Researcher: The surface to be covered is a patch of helix, loop and strand on a nuclear transport factor 2 family protein from Actinomycetes, possibly just one domain of it.

The target sequence is MSAFPDNLRKAISTHDLEALVACFTQDYRCDMPTHPARSFVGQDVVRKNWTGLFARVPDIEARVLRSVQDGDVVWSEWEMTGTAVDDTRFLARGVVVAHTEGDRVAQANFYLDPVERDGA

The starting minibinder, 67 residues long, is QNPRDYFKSLDDLIEFLEKMAAETGNEIKRRSAEEIIDILERAKEEGEDEDAALERGFRALIRLLAQ

Predicted complex (target, then binder):
């Protein structure tokens, strides 16, 4: 049984940047199919992106609503919440389809985005 | 807590945040303080009511310190 997604959930909710980065392989490939320009490779980019998010949403919390594991692939549904430094509510929801190597994610399709208000 | 008990002006809050950003060894806290400063400097430039901007900045500081 993979440590993902609980390891990532815990790292996000405890604001533990290095534990978060350790959830991924060194050459981790993040595909963002609905936002392809945001796709990236590498733990260094994971660190950069999450450093920014932690700074912008200092009280961020993550929940895994459900997950299913099929071999080395884990499908998980997420919600992240908090209050950004500009006093706006942070709310993101979606799905991560993760291909694991041991306890670490080697590739994922990331469909996790901010929830838009009506009229966006 | 009332922001005016700690900061007499928006500039005072900005100065406190600048000192925090300069003195902390924590990169996340530094970047968060810098983001709050940017928001407050924009509020000044755009002529936002000082009490409203100070309240918003103070709440952001409290959330940062709760980490």
């Amino acid at each position: 049984m993979s440590a993902f997604p609980d390891n990532l959930r815990k790292a996000i909710s405890t604001h533990d940047l290095e534990a978060l980065v350790a959830c991924f392989t060194q050459d981790y490939r993040c595909d963002m199919p609905t936002h392809p320009a945001r796709s990236f490779v590498g733990q260094d980019v994971v660190r950069k992106n999450w450093t920014g998010l932690f700074a912008r949403v200092p009280d961020i919390e993550a929940r895994v609503l459900r997950s299913v594991q099929d071999g080395d692939v884990v499908w998980s549904e997420w919600e992240m919440t908090g209050t950004a430094v500009d006093d706006t509510r942070f709310l993101a929801r979606g799905v991560v389809v993760a291909h694991t190597e041991g306890d670490r994610v080697a590739q994922a399709n990331f469909y996790l985005d901010p929830v838009e208000r009506d009229g966006a | 807590q009332n922001p005016r008990d700690y900061f007499k002006s928006l500039d005072d809050l900005i100065e406190f945040l600048e000192k925090m950003a300069a003195e902390t060894g924590n990169e996340i806290k530094r970047r968060s303080a810098e983001e709050i400063i940017d928001i407050l400097e924009r509020a000044k430039e755009e002529g936002e009511d000082e009490d409203a901007a100070l309240e918003r900045g103070f709440r952001a500081l409290i959330r940062l310190l709760a980490q």

Modeller: All the structures and outcomes here come from prediction, and real binding may differ. The starting design has no reliable placement on the target. Each variant is compared with the parent, meaning the best design so far.

Researcher: What does R31K/S32E do in the binder's second helix?

Modeller: With the parent unplaced, neither old residue has known contacts. The variant ranks worse. It also fails to settle on the target, so there is no interface to explain the drop.

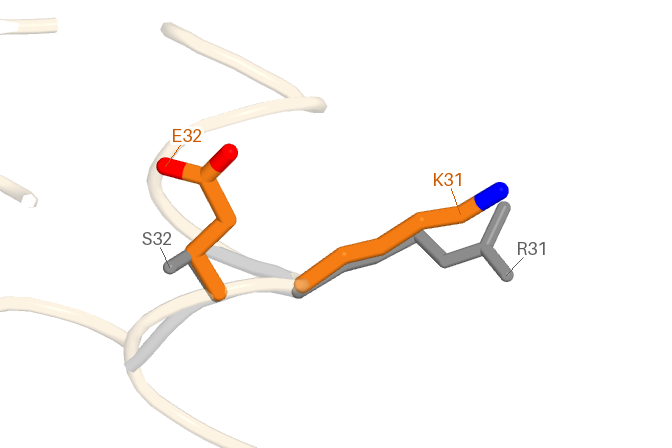
R31K/S32E with the old binder laid onto the new pose, old side chains gray and new ones orange; target residues, blue in close-ups, are too distant to appear. In every panel, a dashed line is a polar contact in that particular model; the text goes by what most predictions agree on, which may be fewer bonds.

Researcher: And S32L alone?

Modeller: S32 still has no defined partner. Computed binding goes down, and the placement stays uncertain. A greasy side chain here is evidently not enough to anchor the helix.

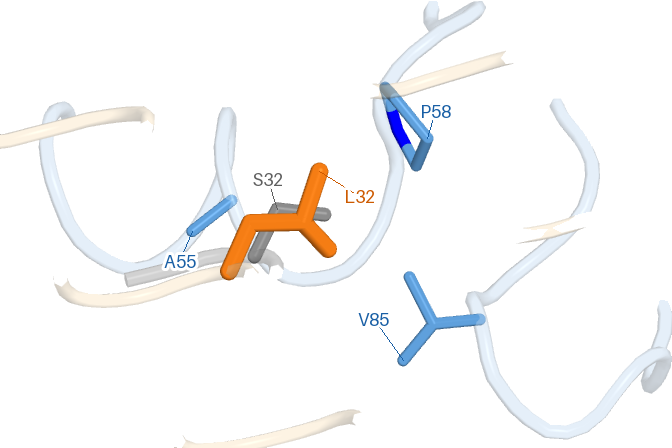
S32L with target residues A55, P58 and V85.

Researcher: What about E35H/R56P, in the second and third helices?

Modeller: Neither E35 nor the binder's R56 has contacts to go on. This pair ranks lower, again without a dependable pose. Proline tends to disrupt helices, but its effect can't be separated from the histidine's.

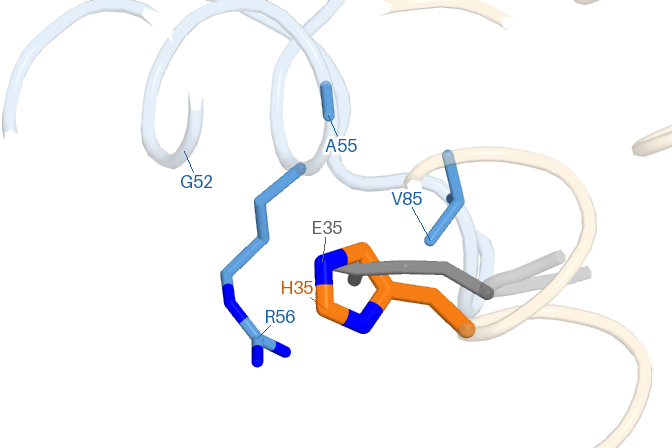
E35H with target residues G52, A55, R56 and V85.

Researcher: Suppose the swap is E35L.

Modeller: It replaces that same unplaced glutamate, and it is expected to enhance affinity. The binder now takes a defined position, with L35 against the target's A55, R56 and V85. Leucine probably suits these small nonpolar side chains and the arginine's hydrocarbon stem, where a charge would be costly to bury. This becomes the parent.

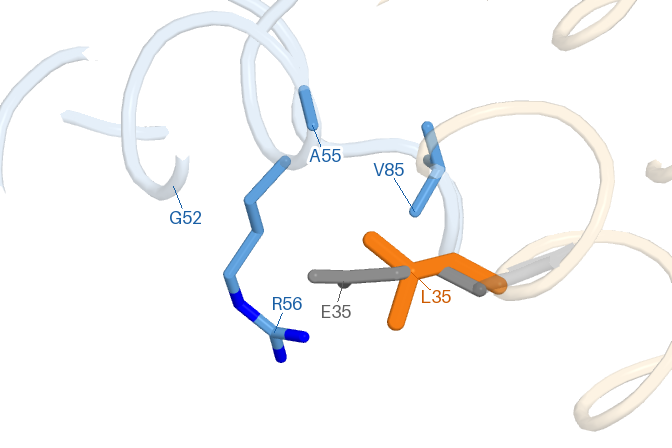
E35L with target residues G52, A55, R56 and V85.

Researcher: How does R31M compare?

Modeller: R31 rests on the target's T51. The ranking is about the same with methionine. M31 touches both T51 and A55, and the binder's Q67 picks up target D59, but its I28 lets go of T51. These shifts may cancel out. The parent keeps R31.

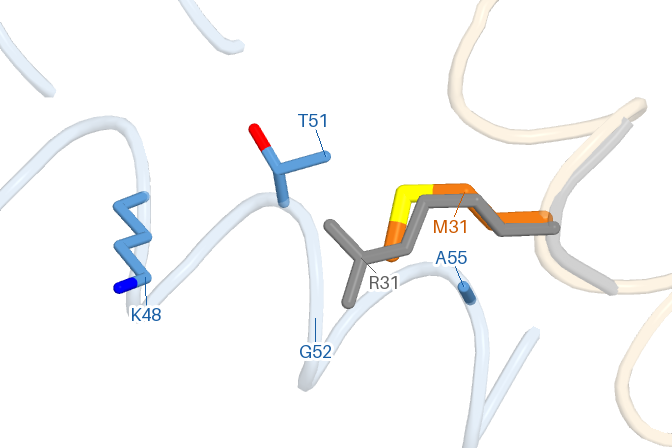
R31M with target residues K48, T51, G52 and A55.

Researcher: What happens with I36L/I39V?

Modeller: Both isoleucines lie against the target's V85, and I39 also meets D86. Computed binding goes up sharply, and both swaps are carried forward. L36 only grazes V85, V39 keeps just D86, and the binder's Q67 loses a hydrogen bond to the backbone of target P58. The contacts don't explain the gain. The helix may sit more comfortably against this loop, though neither swap can be credited alone.

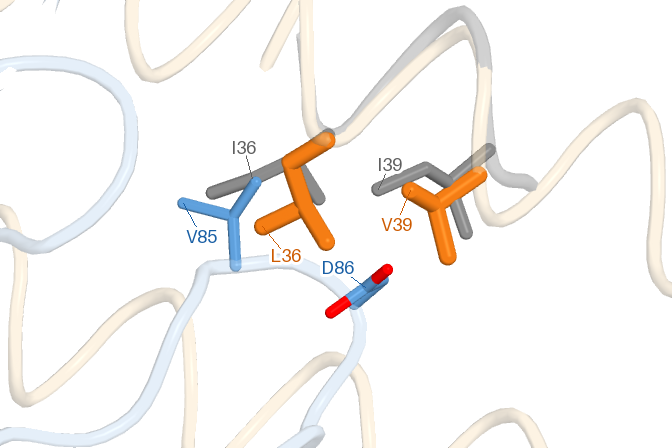
I36L/I39V with target residues V85 and D86.

Researcher: Take I28A/R63Y.

Modeller: I28 covers the target's T51, F54 and A55. R63, in the third helix, lies on target D59 and T83, hydrogen-bonds to the A84 backbone and forms a salt bridge with D87. The variant ranks far worse. The binder shifts to another pose, where A28 has no lasting contact and Y63 meets V85. Losing a nonpolar anchor and a charged one together is the likely cause.

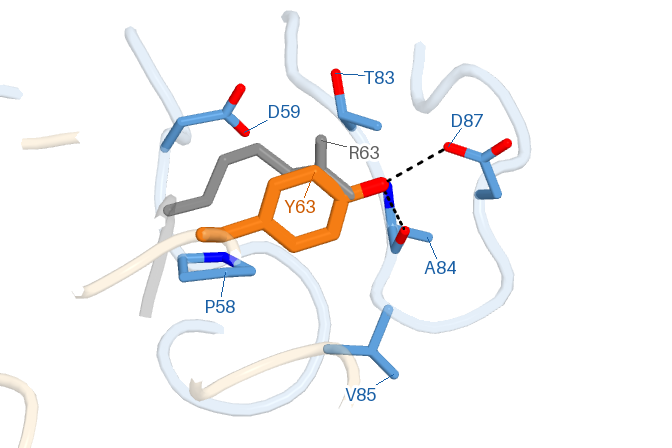
R63Y with target residues P58, D59, T83, A84, V85 and D87.

Researcher: What of A60F/R63T?

Modeller: A60 sits against the target's V85, and R63 has the contacts just described. A large reduction in affinity is expected, and the binder no longer docks reliably. Phenylalanine may crowd V85, while threonine lacks arginine's reach and charge. Either could be responsible.

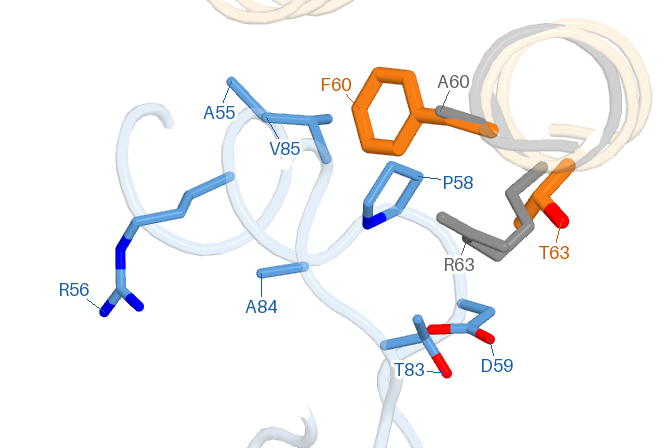
A60F/R63T laid onto the parent's pose, with target residues A55, R56, P58, D59, T83, A84 and V85.

Researcher: And R63Y/Q67M?

Modeller: Besides R63 and its link to target D87, this replaces the terminal Q67, which touches target P58. It ranks much lower, with no trustworthy pose. The common thread in these variants is the missing arginine, which suggests it matters, although another swap accompanies it each time.

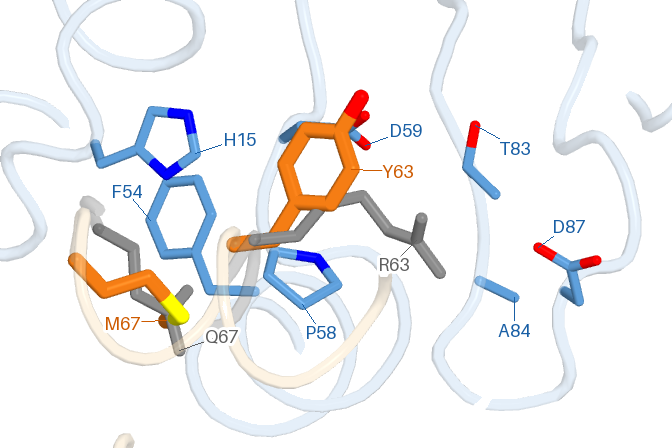
R63Y/Q67M laid onto the parent's pose, with target residues H15, F54, P58, D59, T83, A84 and D87.

Researcher: How does I62K/L64I fare?

Modeller: I62 has no regular contact with the target, and L64 leans on its P58. The pair ranks higher and becomes the parent. K62 also stays off the target, while I64 touches both P58 and V85. Isoleucine's branching may fit better between those nonpolar residues, but an indirect contribution from the lysine can't be excluded.

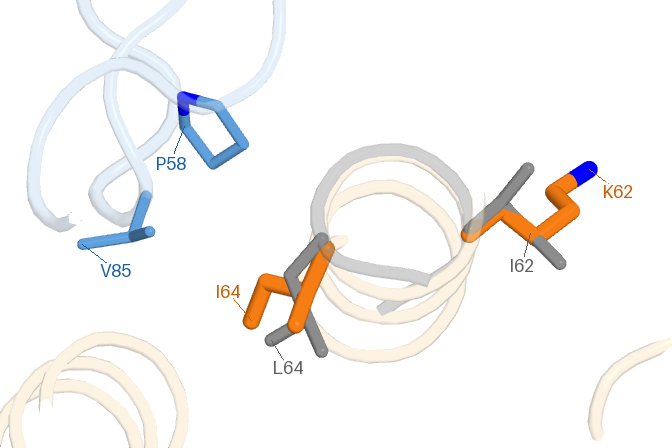
I62K/L64I with target residues P58 and V85.

Researcher: What does I28E/L35F do?

Modeller: In this parent, I28 spans the target's L17, T51, F54 and A55, and L35 lies on A55, R56 and V85. Computed binding goes down steeply. E28 retains only F54, whereas F35 keeps the leucine's partners. That points toward a charge being unwelcome on the nonpolar patch, though the larger ring may also cost something.

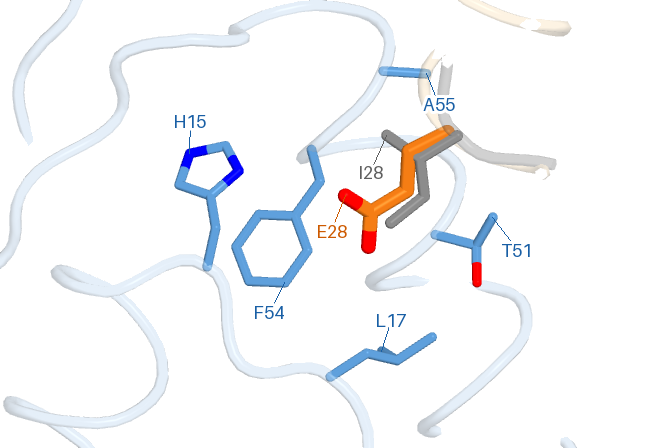
I28E with target residues H15, L17, T51, F54 and A55.

Researcher: What about S32I?

Modeller: S32 now nestles against the target's A55 and hydrogen-bonds to its backbone. With isoleucine the design ranks far lower and loses its defined placement. The new side chain can't make that bond and is probably too bulky for so close an approach.

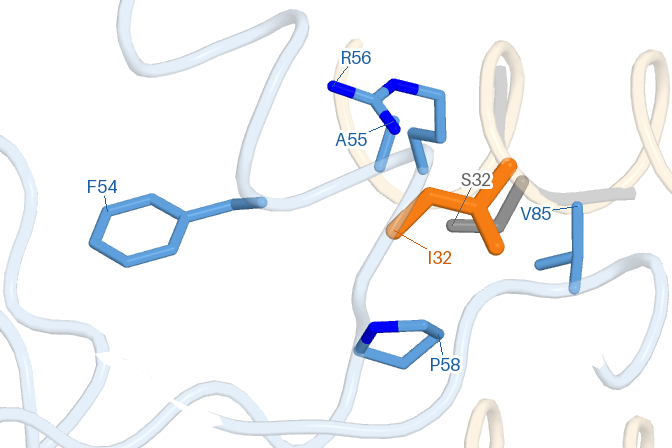
S32I laid onto the parent's pose, with target residues F54, A55, R56, P58 and V85.

Researcher: Consider S32R/R63Q.

Modeller: S32 holds the target's A55. R63 now lies along target P58, D59 and T83, bonds to the T83 and A84 backbones, and pairs with D87. The swaps are expected to reduce affinity greatly. No reliable pose remains. Arginine is presumably too large at 32, and glutamine at 63, though polar, can't form a salt bridge.

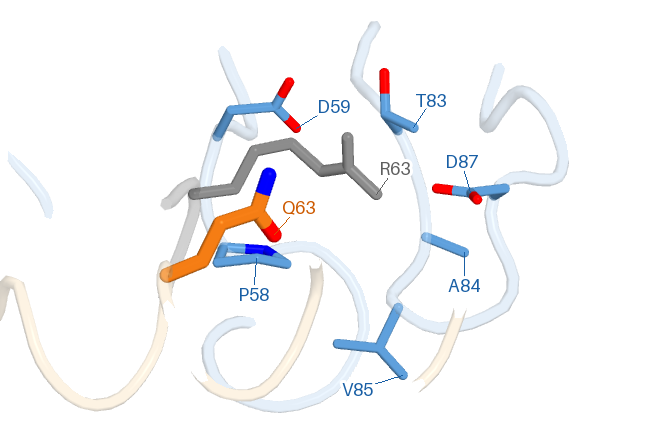
R63Q with target residues P58, D59, T83, A84, V85 and D87.

Researcher: And Q67N?

Modeller: Q67 hydrogen-bonds to the target's H15 and touches P58. Computed binding is essentially unchanged. N67 contacts both residues and makes its hydrogen bond to the P58 backbone instead, so one polar contact seems to stand in for another. Q67 stays.

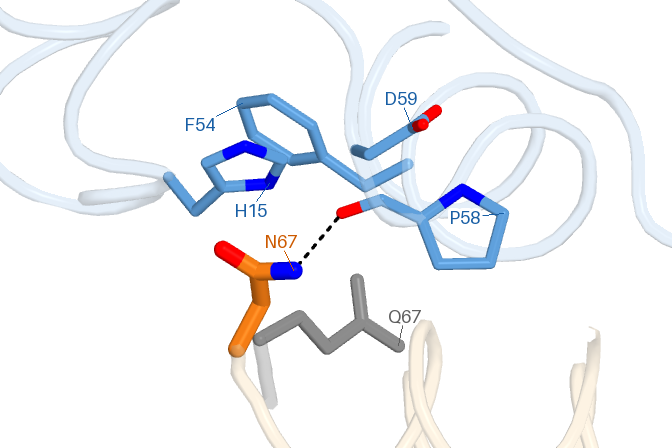
Q67N with target residues H15, F54, P58 and D59.

Researcher: How does S32V come out?

Modeller: It replaces the serine bonded to the backbone of target A55, and it ranks much worse. The binder's position becomes uncertain. Valine is only modestly larger, but it is branched and has no hydroxyl, so either a tight fit or the lost bond could explain this.

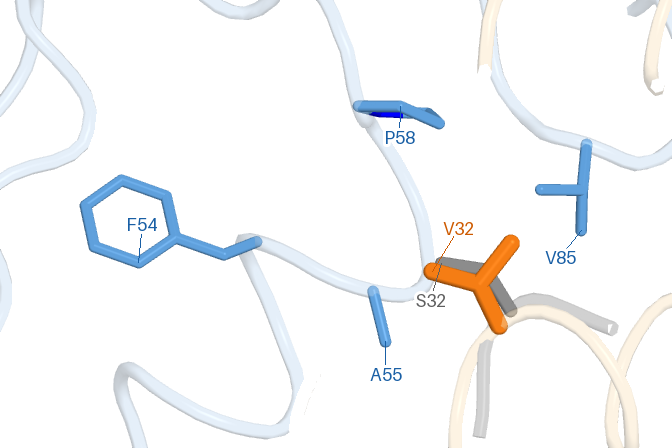
S32V with target residues F54, A55, P58 and V85.

Researcher: What if they are combined as S32V/L35Y?

Modeller: Both old residues touch the target's A55, and L35 also meets R56 and V85. Computed binding again goes far down, with no settled pose. S32V does that alone, so we learn little about tyrosine at 35.

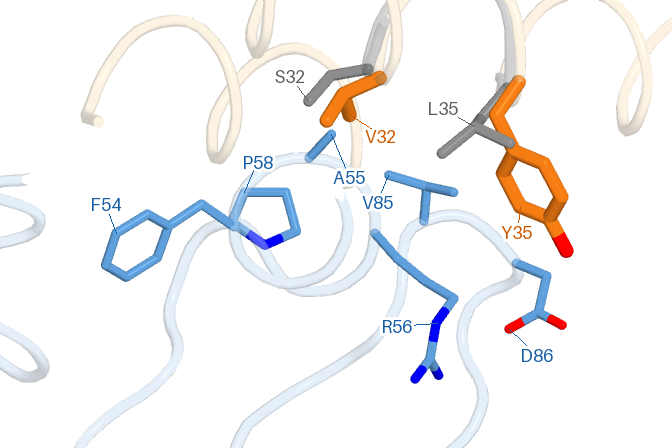
S32V/L35Y laid onto the parent's pose, with target residues F54, A55, R56, P58, V85 and D86.

Researcher: What happens with R59F/Q67I?

Modeller: The binder's R59 forms a salt bridge with target D87, and Q67 contacts target H15 and P58. This variant ranks well below the parent. F59 finds no stable partner, I67 keeps only P58, and the binder's I64 slips off that proline. Nonpolar side chains can't replace the salt bridge or the hydrogen bond, and either loss could matter.

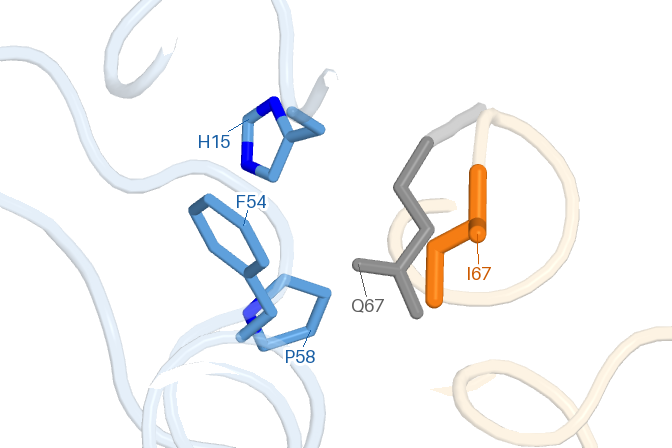
Q67I with target residues H15, F54 and P58.

Researcher: And S32L/V39K?

Modeller: S32 bonds to the target's A55, and V39 rests on its D86. Expected affinity is greatly reduced, and the binder can't be placed with confidence. Lysine might in principle pair with D86, but any benefit is hidden, plausibly by the loss of the serine.

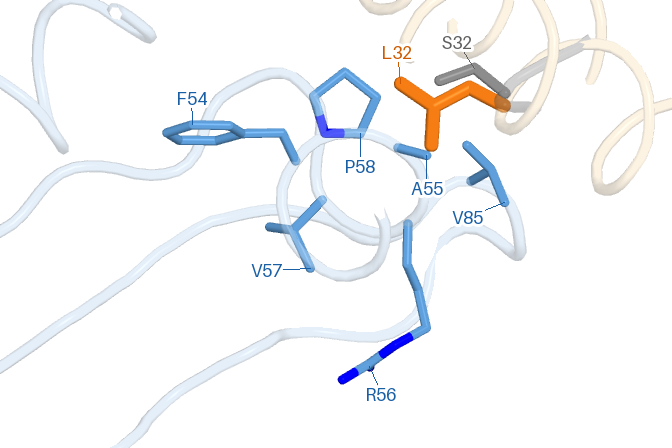
S32L laid onto the parent's pose, with target residues F54, A55, R56, V57, P58 and V85.

Researcher: What about R56M/R59S?

Modeller: Both binder arginines meet the target's D87, R56 by lying against it and R59 through a salt bridge. The pair ranks far worse and leaves no clear pose. Removing positive charge around that aspartate is the likely reason, though the two swaps aren't separated.

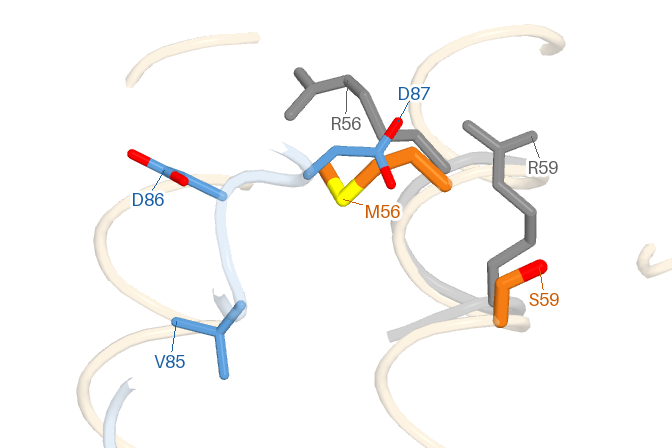
R56M/R59S laid onto the parent's pose, with target residues V85, D86 and D87.

Researcher: Which design is best overall?

Modeller: The one carrying E35L/I36L/I39V/I62K/L64I. It ranks far better than the start, and its interface is predicted with confidence.

Its sequence is QNPRDYFKSLDDLIEFLEKMAAETGNEIKRRSAELLIDVLERAKEEGEDEDAALERGFRALKRILAQ

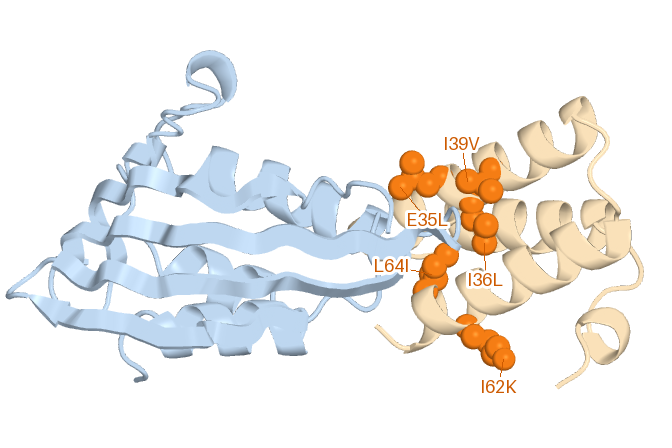
The final complex, with the target pale blue, the binder pale orange and side chains that differ from the start as orange spheres.

Researcher: So what does this target want from a binder?

Modeller: The predictions favor nonpolar packing bordered by specific polar contacts. On the second helix, they favor I28 over the target's L17, T51, F54 and A55, and L35 across its A55, R56 and V85. Between them sits S32, small and able to bond to the A55 backbone. Every replacement tried there ranks lower. L36 and V39 are favored as a pair beside the target's V85 and D86.

On the third helix, they favor a compact A60 against target V85, and I64, introduced with K62, on P58 and V85. The binder's R56, R59 and R63 gather at target D87, with R63 also bonding to the T83 and A84 backbones. The support for these positions comes from paired swaps, so their individual weights are uncertain.

The edges look more tolerant, accepting arginine or methionine at 31 and glutamine or asparagine at 67. The predictions argue against bulk at 32, glutamate at 35, probably a small or charged residue at 28, and stripping away the arginines that face D87.